The starting design was a 91-residue minibinder modelled against large ribosomal subunit protein uL13 from the Parcubacteria group.

Target sequence: MQRSLVVETHTFDASREPLGRLATKVAVLLMGKHRPSFQRHQKQPVRVVVTRSDAVMLTGRKEQQKMYRRHSGYVGHLKEFTADWMREHDSRVMIREAVSGMLPKNRLRKQLMKQLEIHKGDAK

Starting binder sequence: DDDEDFDEEELDREYRRRMGRFRRRVMRKARKVLRIGARLRVSRRLRRLLRKLERMVEAPAEDPEQGFVLALAIKHDVRKVKRQMRRERQQ

Modelled complex:
Amino acid sequence: MQRSLVVETHTFDASREPLGRLATKVAVLLMGKHRPSFQRHQKQPVRVVVTRSDAVMLTGRKEQQKMYRRHSGYVGHLKEFTADWMREHDSRVMIREAVSGMLPKNRLRKQLMKQLEIHKGDAK
Amino acid sequence: DDDEDFDEEELDREYRRRMGRFRRRVMRKARKVLRIGARLRVSRRLRRLLRKLERMVEAPAEDPEQGFVLALAIKHDVRKVKRQMRRERQQ
């Protein structure tokens, strides 16, 4: 009897929460730390899909209000940096870089990133 | 809704720890690139890229979310500077 592993799939909408929190959730799932069978050096059968990357939320609403109160020049720098990013790369690369930054720096990171799918719009 | 329920305390701890490591790694790379750039005879374009990177490294980050986004921007610009450095060495 041949038995294939069931791939656990999770889907997130990039517009629903700040990028840092989204990236952390994705990284935890990719590592498989939520699973009882978790082992540090072992890839788990987990697939993560992120949709709406073109609508990515960079910071929360509360943090945005703090920025406005403190210094408009700081907000301008952040907007300039992200505009340069979007001009040179698409939004999928931004999310990929964020998730990669949240993963441990080891041999598995490259393999774990292959389990991540990112789409600009809604998933088909 | 495909969102997962997370232990908010554990998630917050993971977020802070992983973001901190990422930021430190990015800042280390950025400072190295700035040091190298300070020793080179550079074009107007490369000088502009280096000045922008320096401003980003010096920018204040008072909260975790701002710091994370800034670190992503710094990483992005480090790659731009390194690419431009390679171009100028090849002519």

The binder's first helix lay along target G20, T24 and M102, with E8 forming a salt bridge to target R21. Its second helix touched target F81, and the following loop met target Y74. Its third helix placed F68, V69 and L72 against largely nonpolar surface, while K75, R79 and K80 paired with target E97 and E88. All structures and outcomes here came from a prediction model, not from measurement, and real binding may differ.

## Variant 1: A73K

Binder A73, in the third helix, only grazed target F81. With lysine there, predicted binding was weaker. K73 lay against F81 and formed a salt bridge with target E88, but binder K52 lost its bridge to target D84. The new charge may have been poorly suited to such aromatic surroundings.

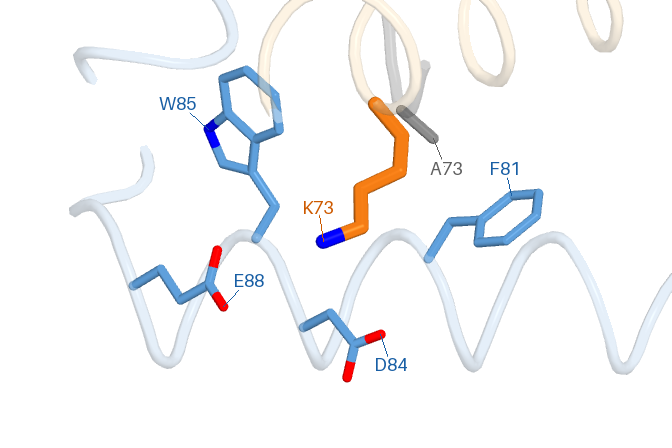
A73K beside target F81, D84, W85 and E88, with the old side chain gray, the new one orange and target residues blue. These views use one predicted model apiece and draw its polar contacts as dashes; the description keeps to bonds found in a majority of the models.

## Variant 2: E8H/E14N/K80L

Binder E8 and E14, in the first helix, and K80, in the third, formed salt bridges with target R21, K33 and E88, respectively. The modelled interface deteriorated. None of the replacements kept a consistent contact, and binder F6 lost target V28 and L29. Losing the charge pairs probably mattered, though their separate costs were not resolved.

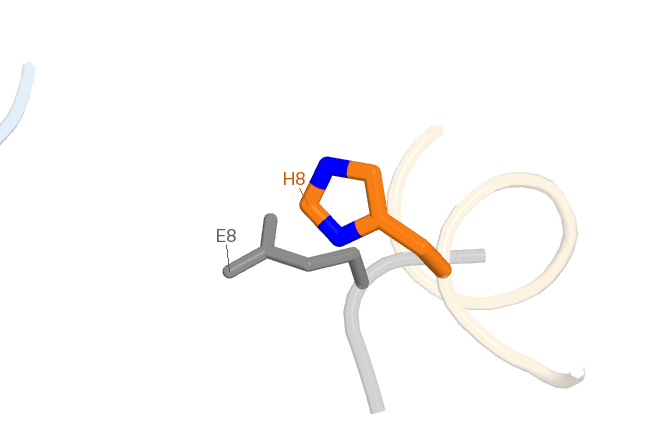
E8H, with the old binder laid onto the new pose and no target residue near enough to draw.

## Variant 3: L11I/A59E/A73F

Binder L11, in the first helix, rested on target T24 and K25. Loop residue A59 had no lasting partner, and A73 just reached target F81. This variant was a better predicted binder and became the working design.

I11 kept only K25, while E59 hydrogen-bonded to target Y74 and H77. F73 settled among target L78, F81, T82, W85 and M94, a largely hydrophobic pocket that alanine had left unfilled. Both the pocket filling and the hydrogen bonds could have helped, but neither was tested alone.

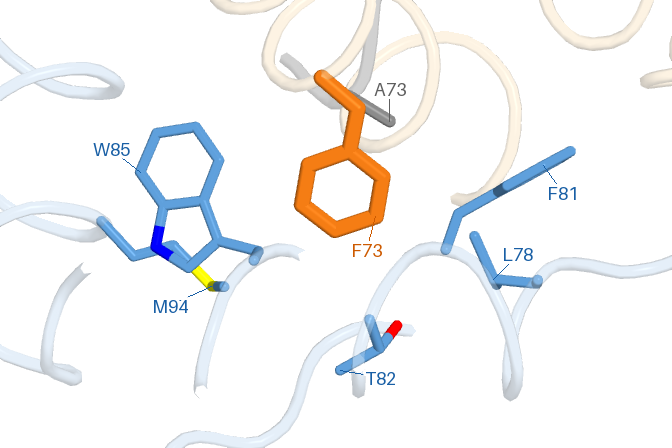
A73F among target L78, F81, T82, W85 and M94.

## Variant 4: I11E/L72V/F73T

Binder I11 touched target K25, L72 lay against target E97 and A98, and F73 occupied the pocket. Predicted affinity was lower than for the working design. E11 gained a salt bridge to target R21 and V72 kept leucine's partners, but T73 reached only target W85. The emptied pocket was a plausible cause, although binder F6 also lost contacts.

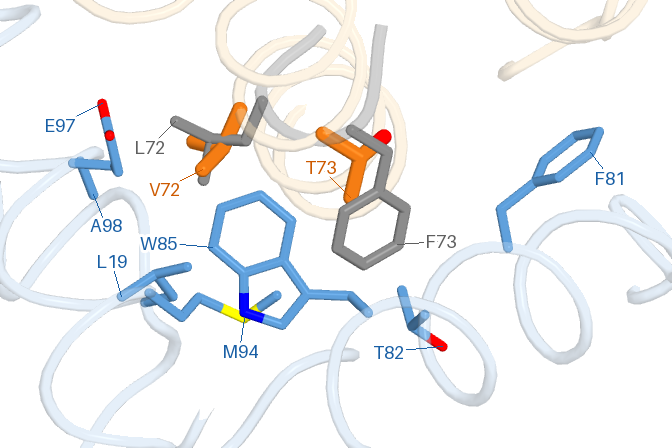
F73T and L72V near target F81, W85, M94, E97 and A98.

## Variant 5: F22H/M56F/K80N

Binder F22, in the first helix, covered target G101; M56, in the second, met target F81; and K80 paired with target E88. The result was a much poorer predicted binder. F56 still met F81, but H22 only brushed G101 and N80 lost its partner. Reduced nonpolar cover and the missing salt bridge may both have contributed.

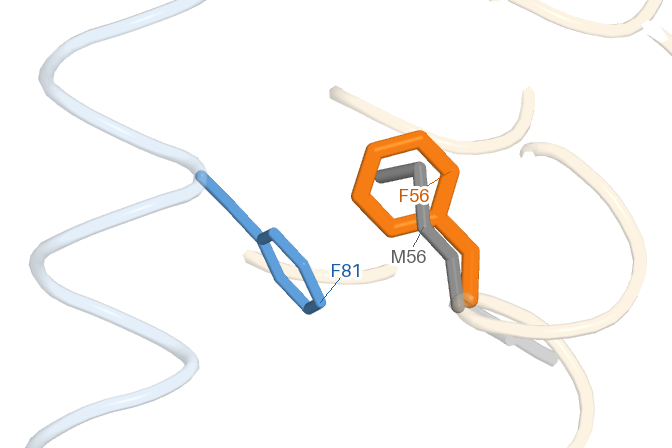
M56F beside target F81.

## Variant 6: R18W/E65V/F73W

Binder R18, in the first helix, touched target M31 and hydrogen-bonded to the backbone of target M102. E65, in the third, touched target P18 and T59 and bonded to the backbone of target G60, while F73 filled the pocket. Predicted binding was far weaker, and the model could not place the binder reliably. Lost hydrogen bonds or crowding by tryptophan were possible causes, but there were no dependable contacts to check.

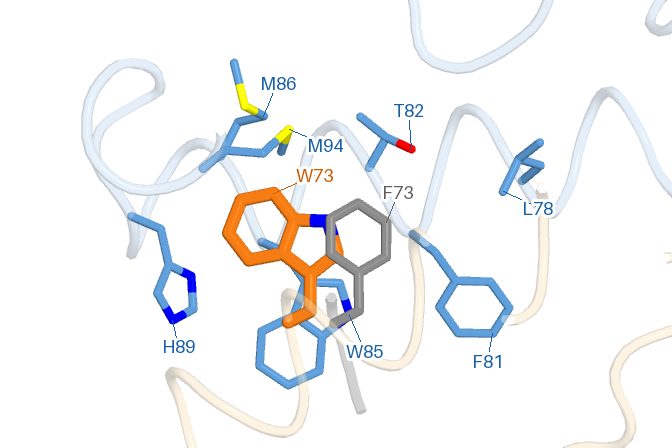
F73W with target L78, F81, T82, W85 and M94.

## Variant 7: E65P

This substitution removed the glutamate that touched target P18 and T59 and bonded to target G60. The modelled interface was about as good as before, and the working design kept E65. P65 retained only T59, which suggested that the hydrogen bond was dispensable. Proline is also often tolerated near the start of a helix, where this residue sat.

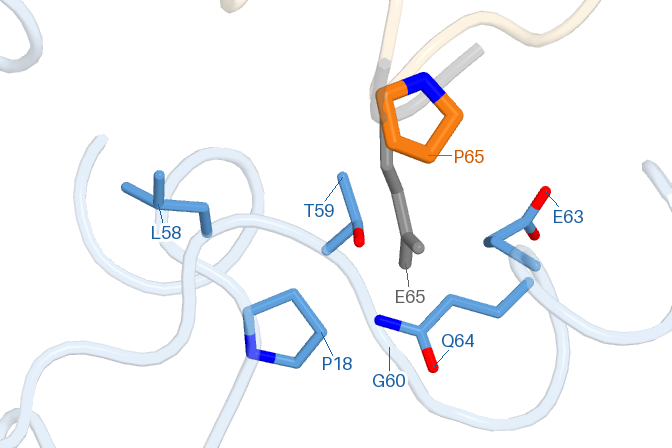
E65P near target P18, T59 and G60.

## Variant 8: E14V/A61M/F68W

Binder E14 now only skimmed target T24 and K33, loop residue A61 had no regular contact, and F68 lay over target G20, A98 and M102. The variant was inferior by the score. Yet V14 gained a firmer contact with T24, M61 reached target L78, and W68 added target L19. Losses elsewhere may have outweighed these gains: binder R18 left target M31, and binder K52 separated from target D84.

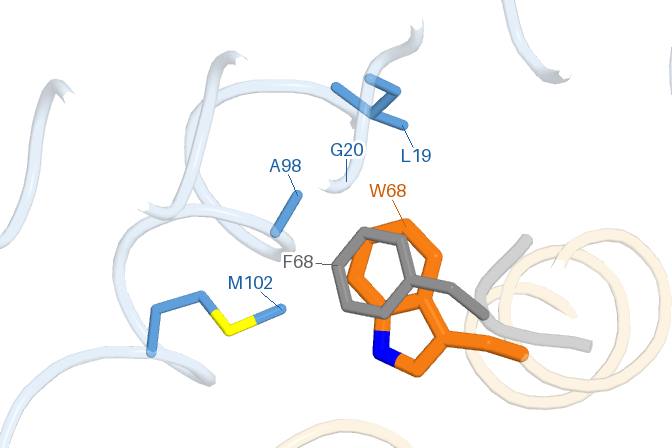
F68W against target L19, G20, A98 and M102.

## Variant 9: D63N/F68L/F73L

Binder loop residue D63 had no stable partner, whereas F68 lay over target G20, A98 and M102 and F73 filled the pocket. Predicted affinity hardly changed, so the substitutions were not kept. N63 grazed target E63, L68 touched target L19 and M102, and L73 held target F81, T82 and W85. Leucine apparently supplied enough nonpolar surface at both sites, at least in this combination.

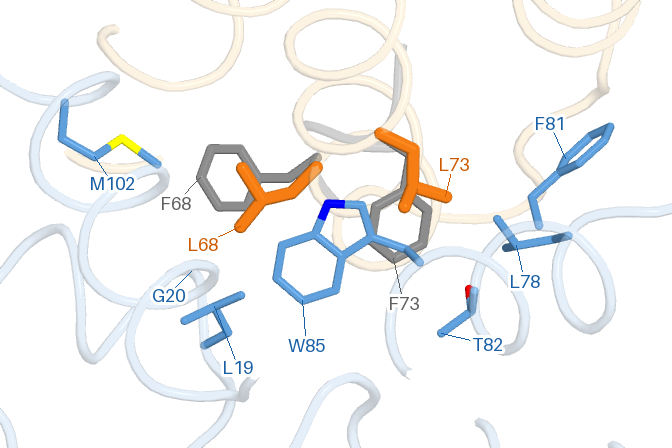
F73L and F68L near target L19, F81, T82, W85 and M102.

## Variant 10: E8F

In the working design, binder E8 formed salt bridges with both target R21 and K25. Phenylalanine made it a poorer predicted binder. F8 found no lasting contact, and binder F6 slipped away from target F12 and K25. This single substitution suggested that the acid helped hold the binder's N-terminal end against a basic patch.

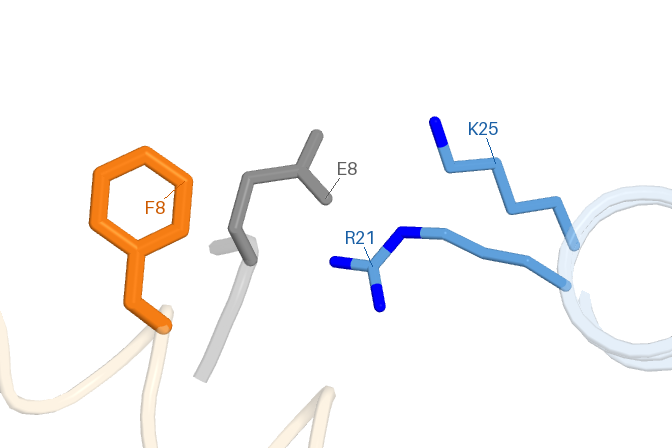
E8F near target R21 and K25.

## Variant 11: Y15F

Binder Y15, in the first helix, rested against target G20, T24 and M102. Removing its hydroxyl improved the modelled interface, and F15 joined the working design. The ring kept the same partners, while binder E8 gained a backbone hydrogen bond to target R21 and binder E62 a contact with target Y74. The hydroxyl had shown no hydrogen bond to the target, so a purely nonpolar ring probably suited the site better.

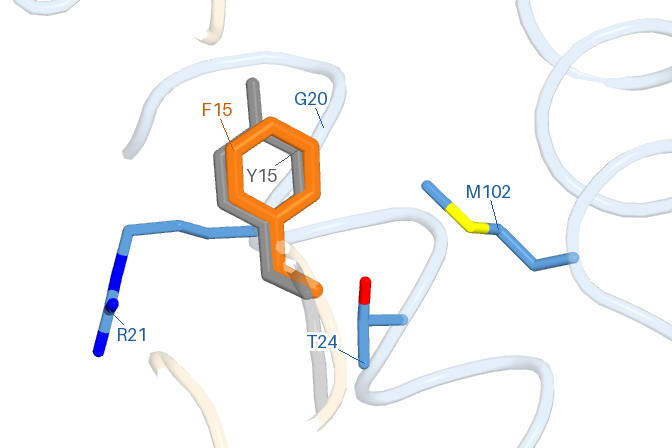
Y15F beside target G20, R21, T24 and M102.

## Variant 12: E4D/F15M/M19D

Binder E4, in the N-terminal loop, lightly touched target H10. F15 covered target G20, T24 and M102, and M19, a turn further on, brushed M102. Predicted binding became weaker. D4 lost its contact, M15 exchanged M102 for target R21, and D19 stayed at the edge of M102. Replacing the ring and putting a charge nearby may have made this region a poorer match for the target's methionine.

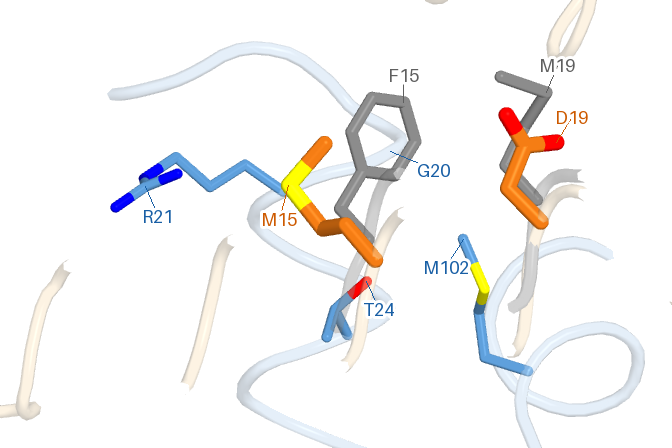
F15M and M19D near target G20, R21, T24 and M102.

## Variant 13: F73Y

Binder F73 sat among target L78, F81, T82, W85 and M94. With tyrosine, the design was essentially level by the score, and phenylalanine stayed. Y73 kept all those neighbours and added a hydrogen bond to T82. That bond may have merely repaid the cost of taking the hydroxyl out of water.

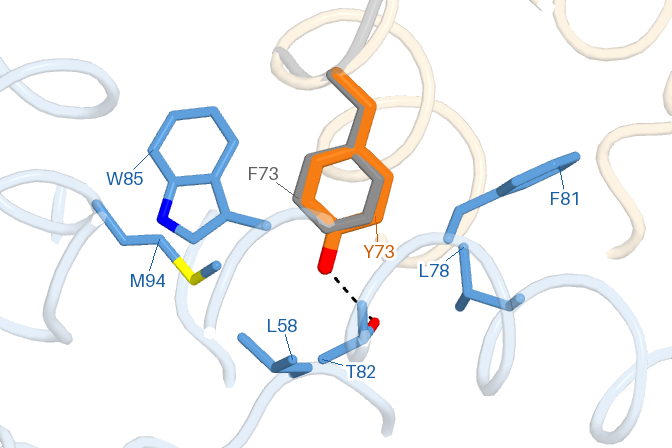
F73Y among target L78, F81, T82, W85 and M94.

## Variant 14: E62Q

Binder loop residue E62 touched target Y74 and formed a salt bridge with target R69. Predicted binding was much the same with glutamine, which was not carried forward. Q62 gave up both partners and met target M67 instead. The salt bridge therefore seemed to contribute little, or the new contact made up for it.

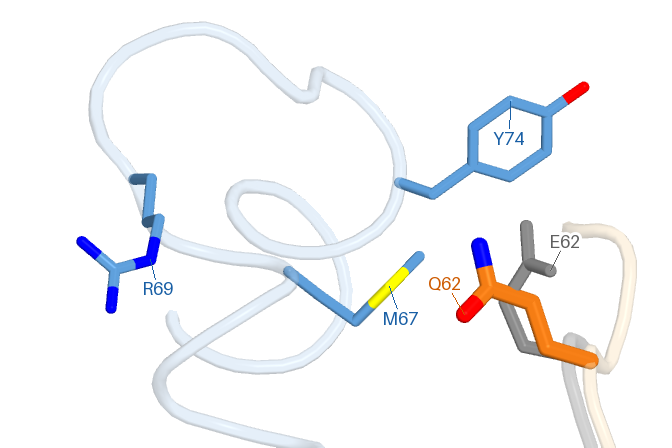
E62Q near target M67, R69 and Y74.

## Variant 15: D63E

Binder D63 now made only glancing contact with target T59 and G60. Lengthening it by a methylene gave a far lower predicted affinity. The new glutamate grazed target H71 and Y74, and distant binder F6 lost target K25 and L29. The local contacts did not explain so large an effect. Since the similarly sized asparagine had been tolerated in variant 9, the loop might depend on a short side chain for its shape.

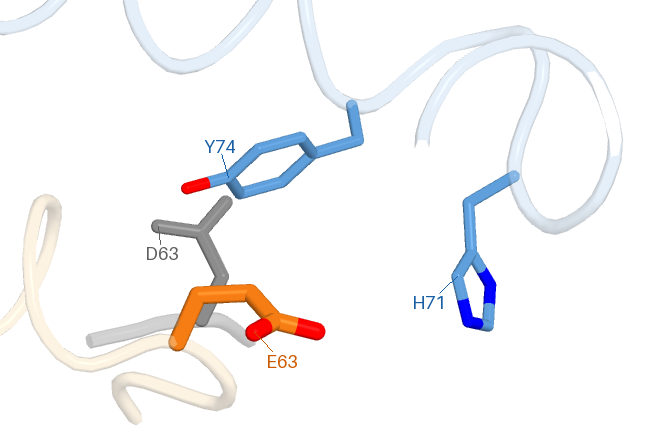
D63E near target H71 and Y74, with the old binder laid onto the new pose.

## Variant 16: Q66R

Binder Q66, early in the third helix, lay against target T59, Y74 and L78. Arginine left the modelled interface about equally good, and Q66 was retained. R66 kept only L78 and formed no salt bridge, suggesting that glutamine's other contacts were not essential.

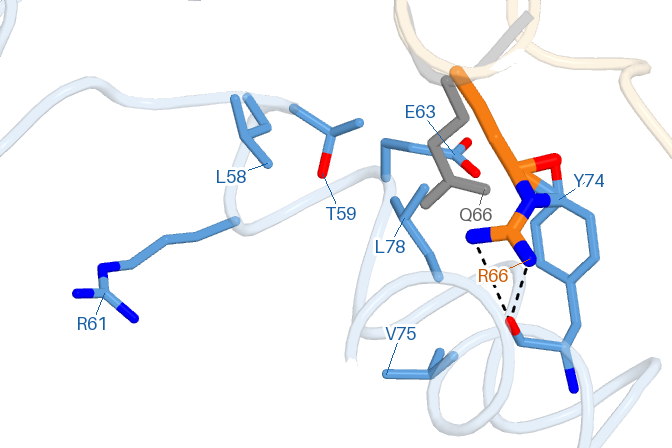
Q66R near target T59, Y74 and L78.

## Variant 17: E59D/P60I/F68W

Binder E59 touched target Y74 and F81 and hydrogen-bonded to target H77. P60 rested on Y74 and bonded to it through the backbone, while F68 covered target G20, A98 and M102. The modelled interface deteriorated sharply.

D59 kept the H77 bond but lost F81, I60 lost its hold on Y74, and W68 exchanged A98 for target L19. Removing proline may have loosened the loop. Tryptophan at 68 had also appeared in the setback of variant 8, though never alone.

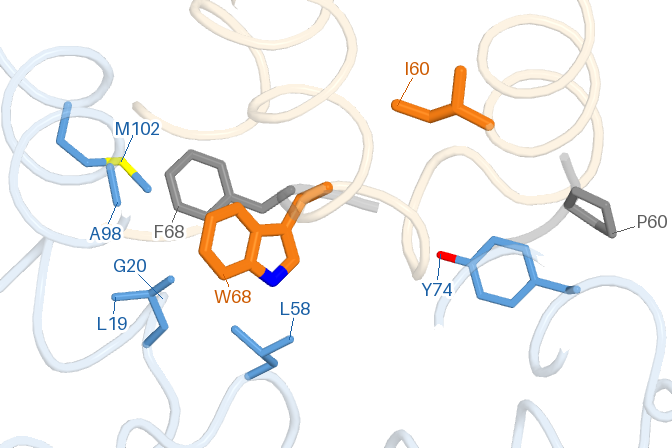
F68W and P60I near target L19, G20, Y74, A98 and M102.

## Variant 18: E8V/F15M/L72E

Binder E8 paired with target R21 and K25, F15 covered target G20, T24 and M102, and L72 lay against target E97 and A98. The variant was far inferior by the score, and no trustworthy binding arrangement emerged. Valine could not form salt bridges, methionine lacked the ring, and E72 would have faced the like charge of E97. Any of these could have contributed.

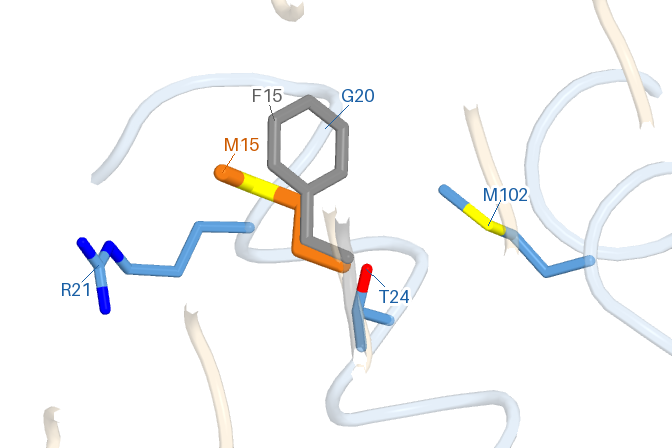
F15M with target G20, R21, T24 and M102.

## What the target favored

The best design was variant 11, which carried L11I/Y15F/A59E/A73F and was a far better predicted binder than the start, with a confidently modelled interface.

Final binder sequence: DDDEDFDEEEIDREFRRRMGRFRRRVMRKARKVLRIGARLRVSRRLRRLLRKLERMVEEPAEDPEQGFVLALFIKHDVRKVKRQMRRERQQ

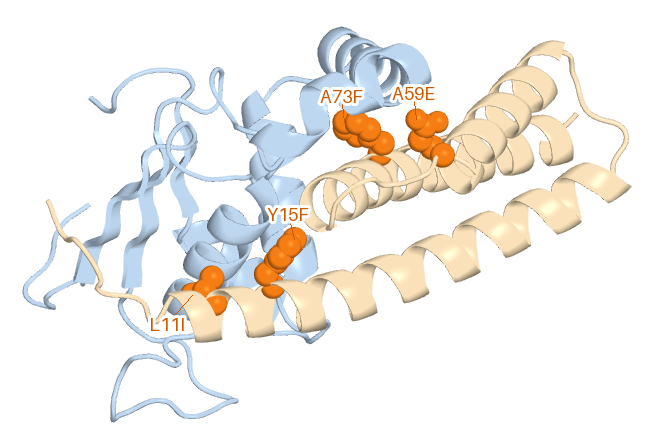
The final complex, with the target pale blue, the binder pale orange and side chains that differ from the start as orange spheres.

The predictions favored a sizeable hydrophobic residue at binder position 73, in the pocket around target F81 and W85. Phenylalanine and tyrosine performed alike, and leucine was tolerated in combination. Around target G20 and M102, they favored phenylalanine over tyrosine at binder position 15 and accepted phenylalanine or, in combination, leucine at 68.

Among polar contacts, an acid at binder position 8, facing target R21 and K25, had the clearest support. The preferred loop held E59 and P60 against target H77 and Y74, with a short side chain at 63. Binder K80 opposite target E88 also appeared worth keeping, although it was never changed alone. Binder positions 62, 65 and 66 each tolerated the replacement tried.

The predictions argued against lysine at binder position 73, removing the charge at 8, and glutamate at 63. Less directly, because other substitutions accompanied them, they disfavored threonine or tryptophan at 73, tryptophan at 68, methionine at 15 and an acid at 72 facing target E97.